Interviewer: The target is an immunity 22 family protein: MEEEGIVSIWLGNFENQDALTAYAEARFQRDENGEPVSSFTQDFFNGDLWPFEPDVFDYEFIGGTSQDPAVVAAPLGETMANALADLYPRGLDQACNAILVVYDYVFEGSRYVPGAPVRFAASIPYSEHFQ

The starting nanobody, numbered sequentially along its chain, is: DVQLVESGGGLVQAGGSLRLSCAASGFDISTVFMYWGRQAPGKGREWVSDIGLRSGRKYYASSVKGRFTISRDNAKNTLYLQMNNLKPEDTALYYCVKFTVVDLEVNKVWGQGTQVTVSS

Predicted structure:
């Protein structure tokens, strides 16, 4: 559900940037009504594209796996790196090489979806951590 | 060699406008997160604005929202900050930052900055 100032975060692993892009973007699949969907929206949003207007959805791949949340989140900026590090002060339970986020949205669905390459981590406030 | 070169600063009267440029070399700005910061005399560094790498989502410090606009031109490998309706409180050294992962570690690179001075 929409909520300004909240970010919803997914973490996972992909073989490469192209695999992440194919998962995240709605140009590779259609629903039963012929509307674009992505595997990500099918896994977590019942195929709805509403959360994926270009200015509320972001994703990045780091080229190797890490249990350091700041490293995994860094391609999305210092504020996101700090926020994820605060969420996982002891590090991630599993090493990840990818992050996907939906801004201004609280996710209330399942943390795990069978077969999905990512898991829902949290919906959290996001703010500046720059000093 | 990674370099960030800020330009476009100067002396301007309150209410005026300036356009800052951050020319990047040694890397492609379309592939890494970048932001504008500033440091006023006697104060700590302050984040000013950033732009989402894929989303293009623009964020601003509350003190500049509505007056400043961030943009980038990937073909020129340059990040911009358009500053309108400048106030004396905007007087600062403005710098751009490359915030990335290198060898699975967080890496920050700053430019030398460009001075903006706003007179009343």
């Amino acid at each position: 559900m929409e909520e300004e100032g909240i970010v919803s975060i997914w973490l996972g692993n992909f073989e490469n940037q192209d695999a992440l892009t194919a998962y995240a973007e709605a140009r590779f699949q259609r629903d039963e009504n012929g509307e674009p969907v992505s595997s990500f929206t099918q896994d977590f949003f019942n195929g709805d594209l509403w959360p994926f207007e270009p200015d509320v959805f972001d994703y990045e791949f780091i080229g190797g796996t890490s249990q350091d949340p700041a490293v995994v989140a860094a391609p999305l900026g210092e504020t996101m790196a700090n926020a994820l590090a605060d969420l996982y002060p002891r590090g991630l339970d599993q090493a990840c090489n990818a992050i996907l986020v939906v801004y201004d949205y609280v996710f209330e669905g399942s943390r795990y979806v069978p077969g999905a390459p990512v898991r829902f981590a949290a919906s959290i406030p996001y703010s500046e951590h720059f000093q | 060699d990674v370099q960030l070169v800020e330009s476009g600063g100067g002396l301007v009267q309150a209410g005026g406008s300036l356009r800052l440029s951050c020319a990047a070399s040694g890397f492609d700005i379309s592939t890494v997160f970048m932001y504008w910061g500033r440091q006023a005399p006697g104060k700590g560094r302050e984040w000013v604005s950033d732009i989402g790498l894929r989303s293009g989502r623009k964020y601003y410090a509350s003190s500049v929202k509505g007056r400043f606009t961030i943009s980038r031109d990937n073909a020129k490998n340059t990040l911009y900050l358009q500053m309108n309706n400048l106030k004396p409180e905007d007087t600062a050294l403005y710098y751009c930052v490359k915030f990335t992962v290198v060898d699975l570690e967080v890496n920050k690179v700053w430019g030398q900055g460009t001075q903006v001075t706003v007179s009343s």

Designer: Every structure and outcome here is a model's prediction, not an experimental result.

Interviewer: Could you tell me whether G52R+L53R+R57Y+F99Y improves the binder's affinity?

Designer: Yes, predicted affinity improves, and this mutant becomes the parent. In CDR2, G52 and L53 only graze the target. R52 now hydrogen-bonds to target Y103, Y126 and the L76 backbone, while R53 forms a salt bridge with target E60. Y57 trades a salt bridge with target D104 for a hydrogen bond, and Y99 in CDR3 keeps phenylalanine's packing. Long, positive side chains plausibly suit this acidic surface, though no swap is isolated.

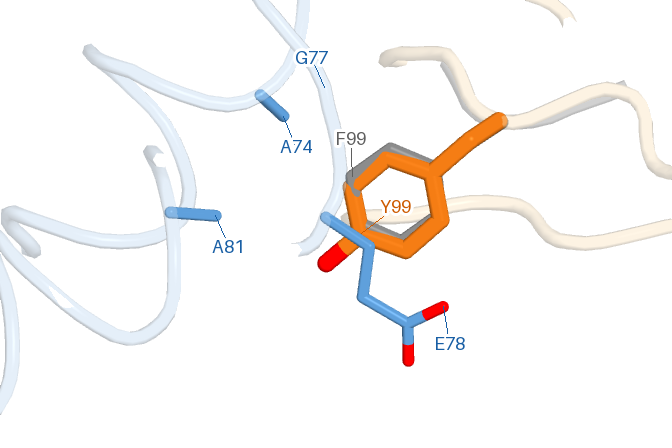
F99Y beside target A74, G77, E78 and A81, with the old side chain gray, the new one orange and target residues blue. Each close-up shows one of several predicted models, with close polar atoms joined by dashes; the description keeps to bonds found in a majority of the models.

Interviewer: Does Y35P+Y57A+Y59F+Y99F favour binding or disfavour it?

Designer: It strongly disfavours predicted binding. Proline in CDR1 loses Y35's hydrogen bond to target E78, and A57 gives up packing against target D55 and V56, although F59 gains contacts. F99 retains only target E78. Since phenylalanine packs fully there in the starting design, the other swaps may be disturbing its fit.

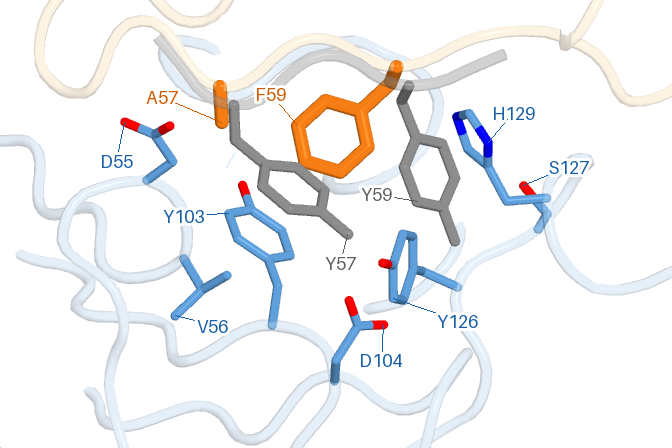
Y59F and Y57A near target D55, V56, Y103, D104, Y126 and H129.

Interviewer: Is V106I+N107E worth pursuing for binding?

Designer: Yes, it is predicted to bind better and becomes the parent. In CDR3, V106 rests against target V71, whereas the larger isoleucine also reaches A70 and A74. Fuller coverage of this hydrophobic helical patch may help, but E107 could contribute despite making no lasting contact.

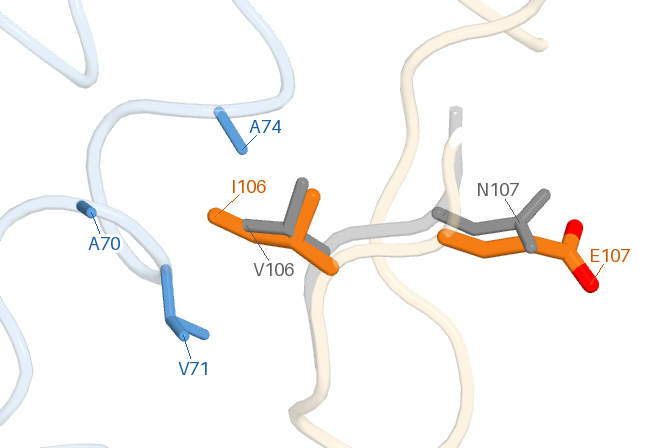
V106I and N107E with target A70, V71 and A74.

Interviewer: Assess whether T31S+F33R damages binding.

Designer: It does; modelled binding suffers badly. In the parent's CDR1, F33 lies against target L76 and G77, while T31 has no stable contact. Replacing a nonpolar ring with a charge could be costly, but the mutant cannot be placed reliably, so contacts don't settle the cause.

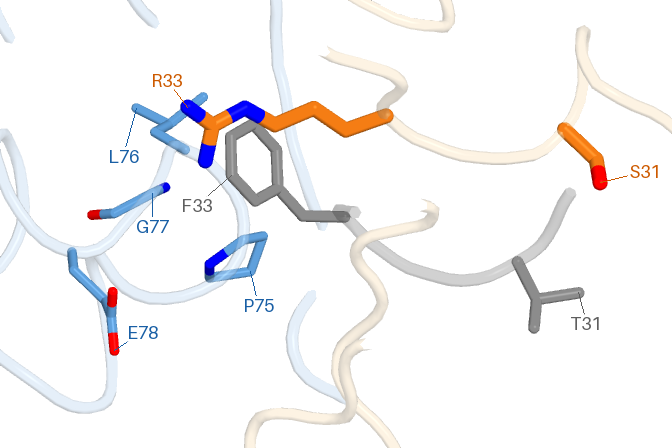
F33R and T31S with target P75, L76, G77 and E78.

Interviewer: Does Y59A+V101N weaken or strengthen the association?

Designer: It weakens the predicted association. V101 in CDR3 nestles against target V71 and P75, whereas polar asparagine only skims that patch, probably a poorer match for its hydrocarbon. Binder I106 also loses target A70. Alanine removes binder Y59's faint contacts too, so the blame may be shared.

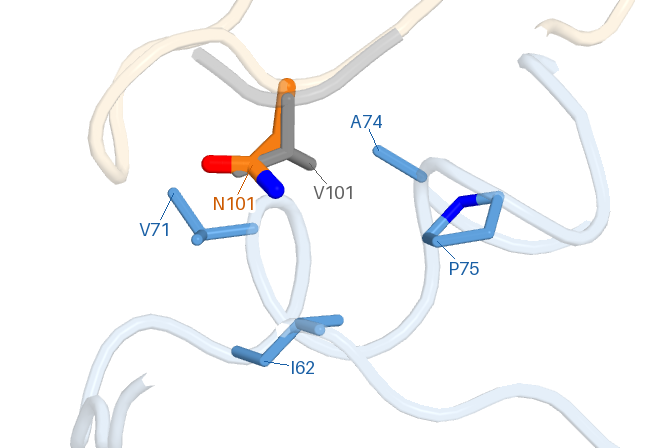
V101N among target I62, V71, A74 and P75.

Interviewer: Could you say whether F33R+V102E improves affinity?

Designer: No, computed affinity drops sharply, and no dependable bound arrangement emerges. The ring against target L76 and G77 goes again. Binder V102 has no regular partner, but glutamate there might be unwelcome near an acidic target.

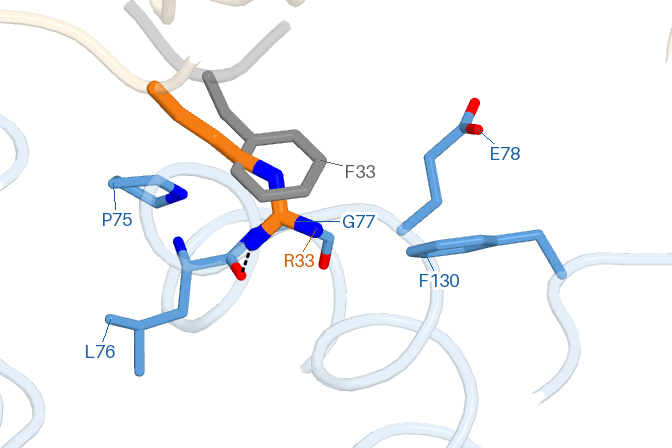
F33R near target P75, L76, G77, E78 and F130.

Interviewer: Is binding favoured or disfavoured by Y57P+Y99D+V101M?

Designer: Heavily disfavoured in the prediction, with no convincing placement. Aspartate replaces the ring lying along target A74, G77, E78 and A81, and might repel E78. Proline removes the tyrosine against target D55 and constrains CDR2, while methionine lengthens a side chain already in contact. Any could matter.

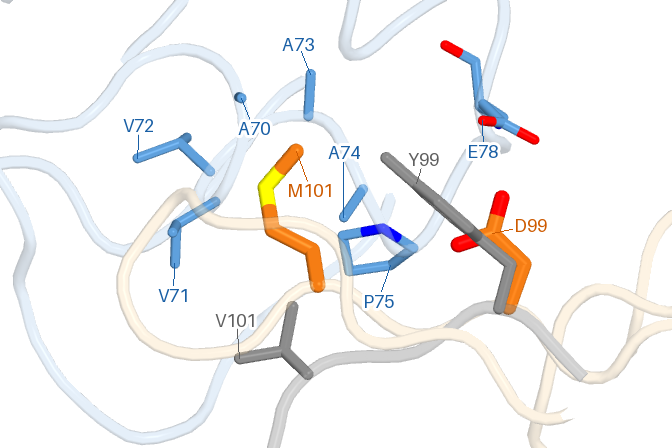
V101M and Y99D, laid onto the parent's pose, near target V71, A74, P75 and E78.

Interviewer: Is the Y57R+Y59K+Y99W mutant worth pursuing?

Designer: No, it is expected to bind far worse. R57 pairs with target D104, K59 meets target E128, and W99 hydrogen-bonds to the target's A74 backbone. However, position 99 loses target A81, Y35 loses its bond to target E78, and V101 leaves target V71. The bulkier tryptophan may displace its neighbours, costing more than the new contacts supply.

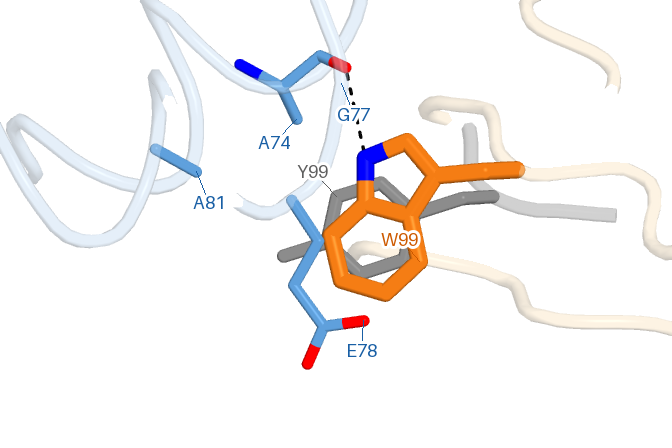
Y99W beside target A74, G77, E78 and A81.

Interviewer: Does Y35L+R54Y+S55R+Y99L damage binding?

Designer: It does; predicted binding suffers severely. Leucine cannot reproduce Y35's hydrogen bond to target E78 or Y99's broad face. In CDR2, R54, which holds target Y59, loses its charge, and the small S55 becomes bulky. The complex is too uncertain to show which matters.

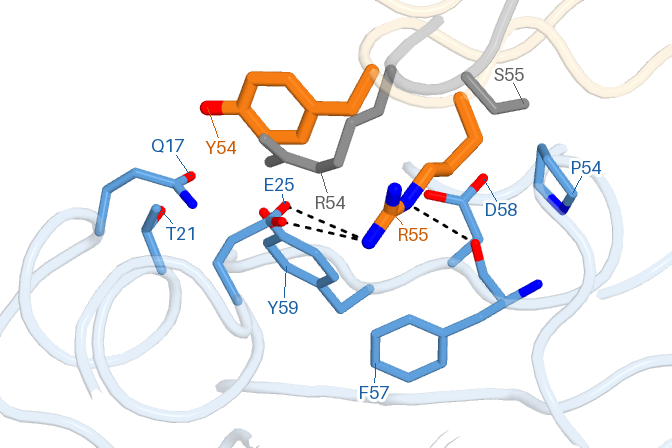
R54Y and S55R near target E25, P54, D58 and Y59.

Interviewer: Does Y35T+Y57F+Y59F+V101I weaken or strengthen the association?

Designer: It greatly weakens the modelled association, leaving the binder without a settled position. Threonine keeps a hydroxyl but is probably too short to reach target E78 as Y35 does. The other swaps look conservative, removing hydroxyls near target D55 and adding a carbon near V71, but cannot be cleared.

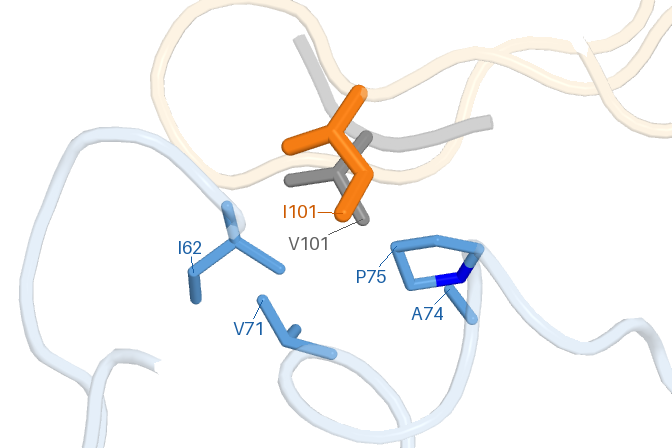
V101I among target I62, V71, A74 and P75.

Interviewer: Can you tell me whether Y99K+L104N improves affinity?

Designer: No, predicted affinity falls steeply, and the new contacts are unresolved. Lysine could in principle pair with target E78, but lacks tyrosine's flat packing surface. Asparagine replaces the leucine against target G64, so CDR3 plausibly loses packing at both positions.

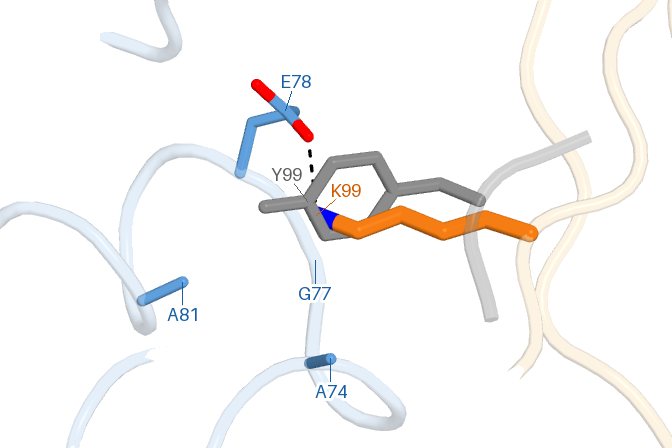
Y99K beside target A74, G77, E78 and A81.

Interviewer: Does R54N+Y99R+V101I favour binding or disfavour it?

Designer: It strongly disfavours computed binding, with no trustworthy complex. Asparagine may be too short to hold target Y59 as R54 does, and I101 adds bulk beside target V71 and P75. As with lysine, the result hints that a positive charge at 99 cannot replace the ring, though neither mutant isolates that swap.

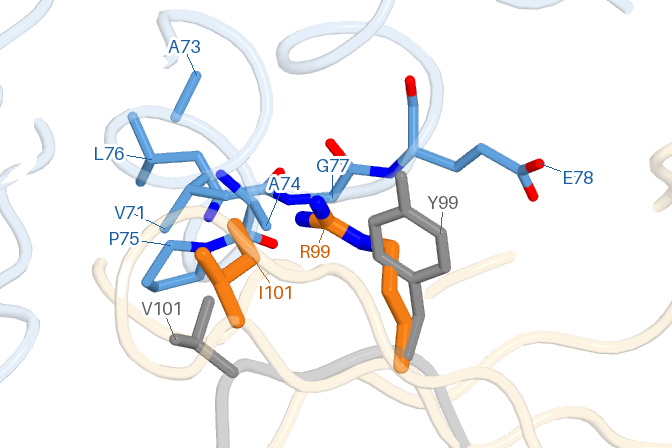
Y99R and V101I, laid onto the parent's pose, near target V71, A74, P75, G77 and E78.

Interviewer: Is F33Q+R53Y+R54H worth taking further?

Designer: No, it is predicted to bind much worse, although much of the packing survives. Q33 still meets target L76 and G77. Y53 replaces the salt bridge to target E60 with a hydrogen bond, and H54 touches target Y59 without bonding to its backbone. Losing positive charge beside an acidic strand is a plausible cause.

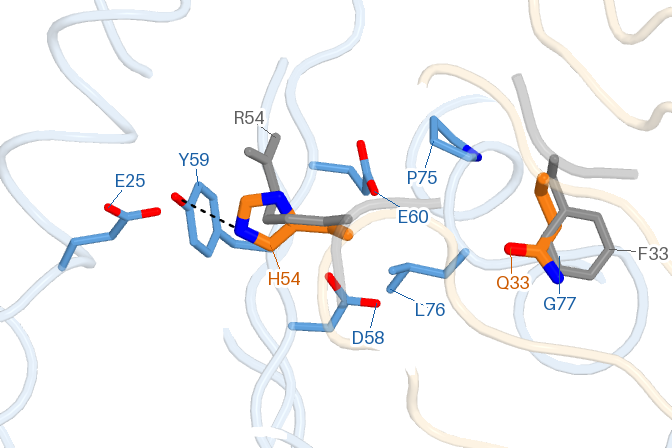
R54H and F33Q with target E25, D58, Y59, E60, L76 and G77.

Interviewer: Assess whether Y35N+L104K harms binding.

Designer: It does; expected binding suffers greatly, and the binder's placement is unclear. Asparagine probably cannot span Y35's distance to target E78, while lysine puts a charge where leucine meets target G64. Either could be responsible.

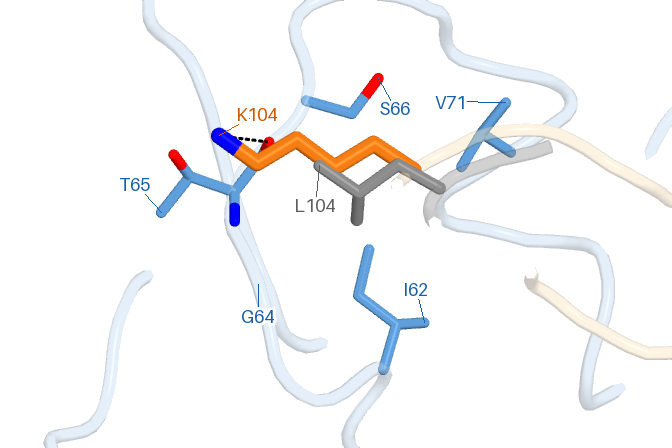
L104K near target I62, G64, T65, S66 and V71.

Interviewer: Does T31S+F33R+T100S weaken or strengthen the association?

Designer: It strengthens the predicted association, and all three swaps are kept. R33 retains F33's contact with target G77, hydrogen-bonds to the L76 backbone and forms a salt bridge with E128, perhaps offsetting binder D50's close approach to that acid. R52 gains bonds to the backbone of target P54 and D55. Only T100S separates this from the much poorer T31S+F33R, so it makes the difference in this background. Neither serine steadily touches the target, so contacts don't explain why; a change in CDR3's shape is one guess.

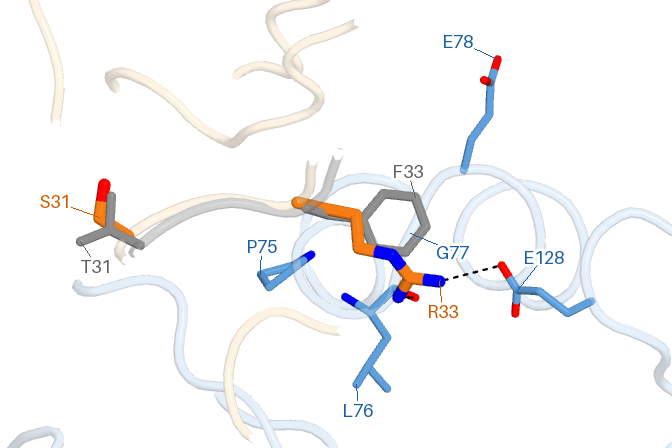
F33R and T31S with target P75, L76, G77, E78 and E128.

Interviewer: Which design is best overall?

Designer: That last mutant, predicted to bind far better than the start. It carries T31S+F33R+G52R+L53R+R57Y+F99Y+T100S+V106I+N107E: DVQLVESGGGLVQAGGSLRLSCAASGFDISSVRMYWGRQAPGKGREWVSDIRRRSGYKYYASSVKGRFTISRDNAKNTLYLQMNNLKPEDTALYYCVKYSVVDLEIEKVWGQGTQVTVSS

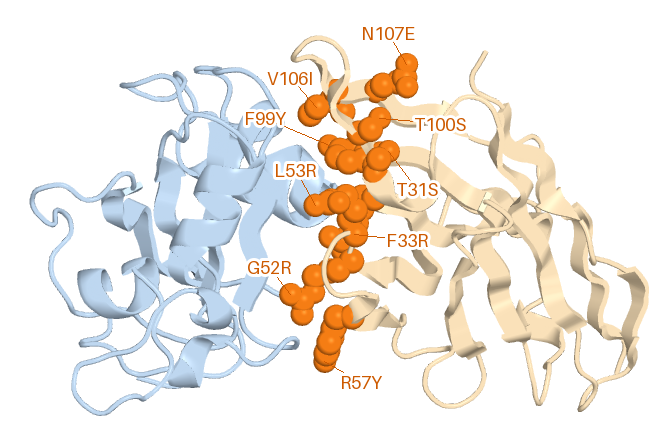
The whole final complex, with the target pale blue, the binder pale orange and side chains that differ from the start as orange spheres.

Interviewer: So what does this target want from a binder?

Designer: The predictions favour arginines at binder positions 52 to 54, facing the target's acidic E25, D58 and E60. They favour hydrophobic V101, L104 and I106 over the target patch spanning I62 to P75, and tyrosine at 99 along A74 to A81. Target E78 takes a hydrogen bond from binder Y35 and a salt bridge from K108. Arginine at 33, reaching target E128, is favoured only in the mutant that also carries S100.

They argue against shortening Y35, stripping positive charge from 53 and 54, making 101 or 104 polar, or putting charge or extra bulk at 99. Those warnings all come from combined swaps, and as R33 shows, a side chain's value can depend on its company.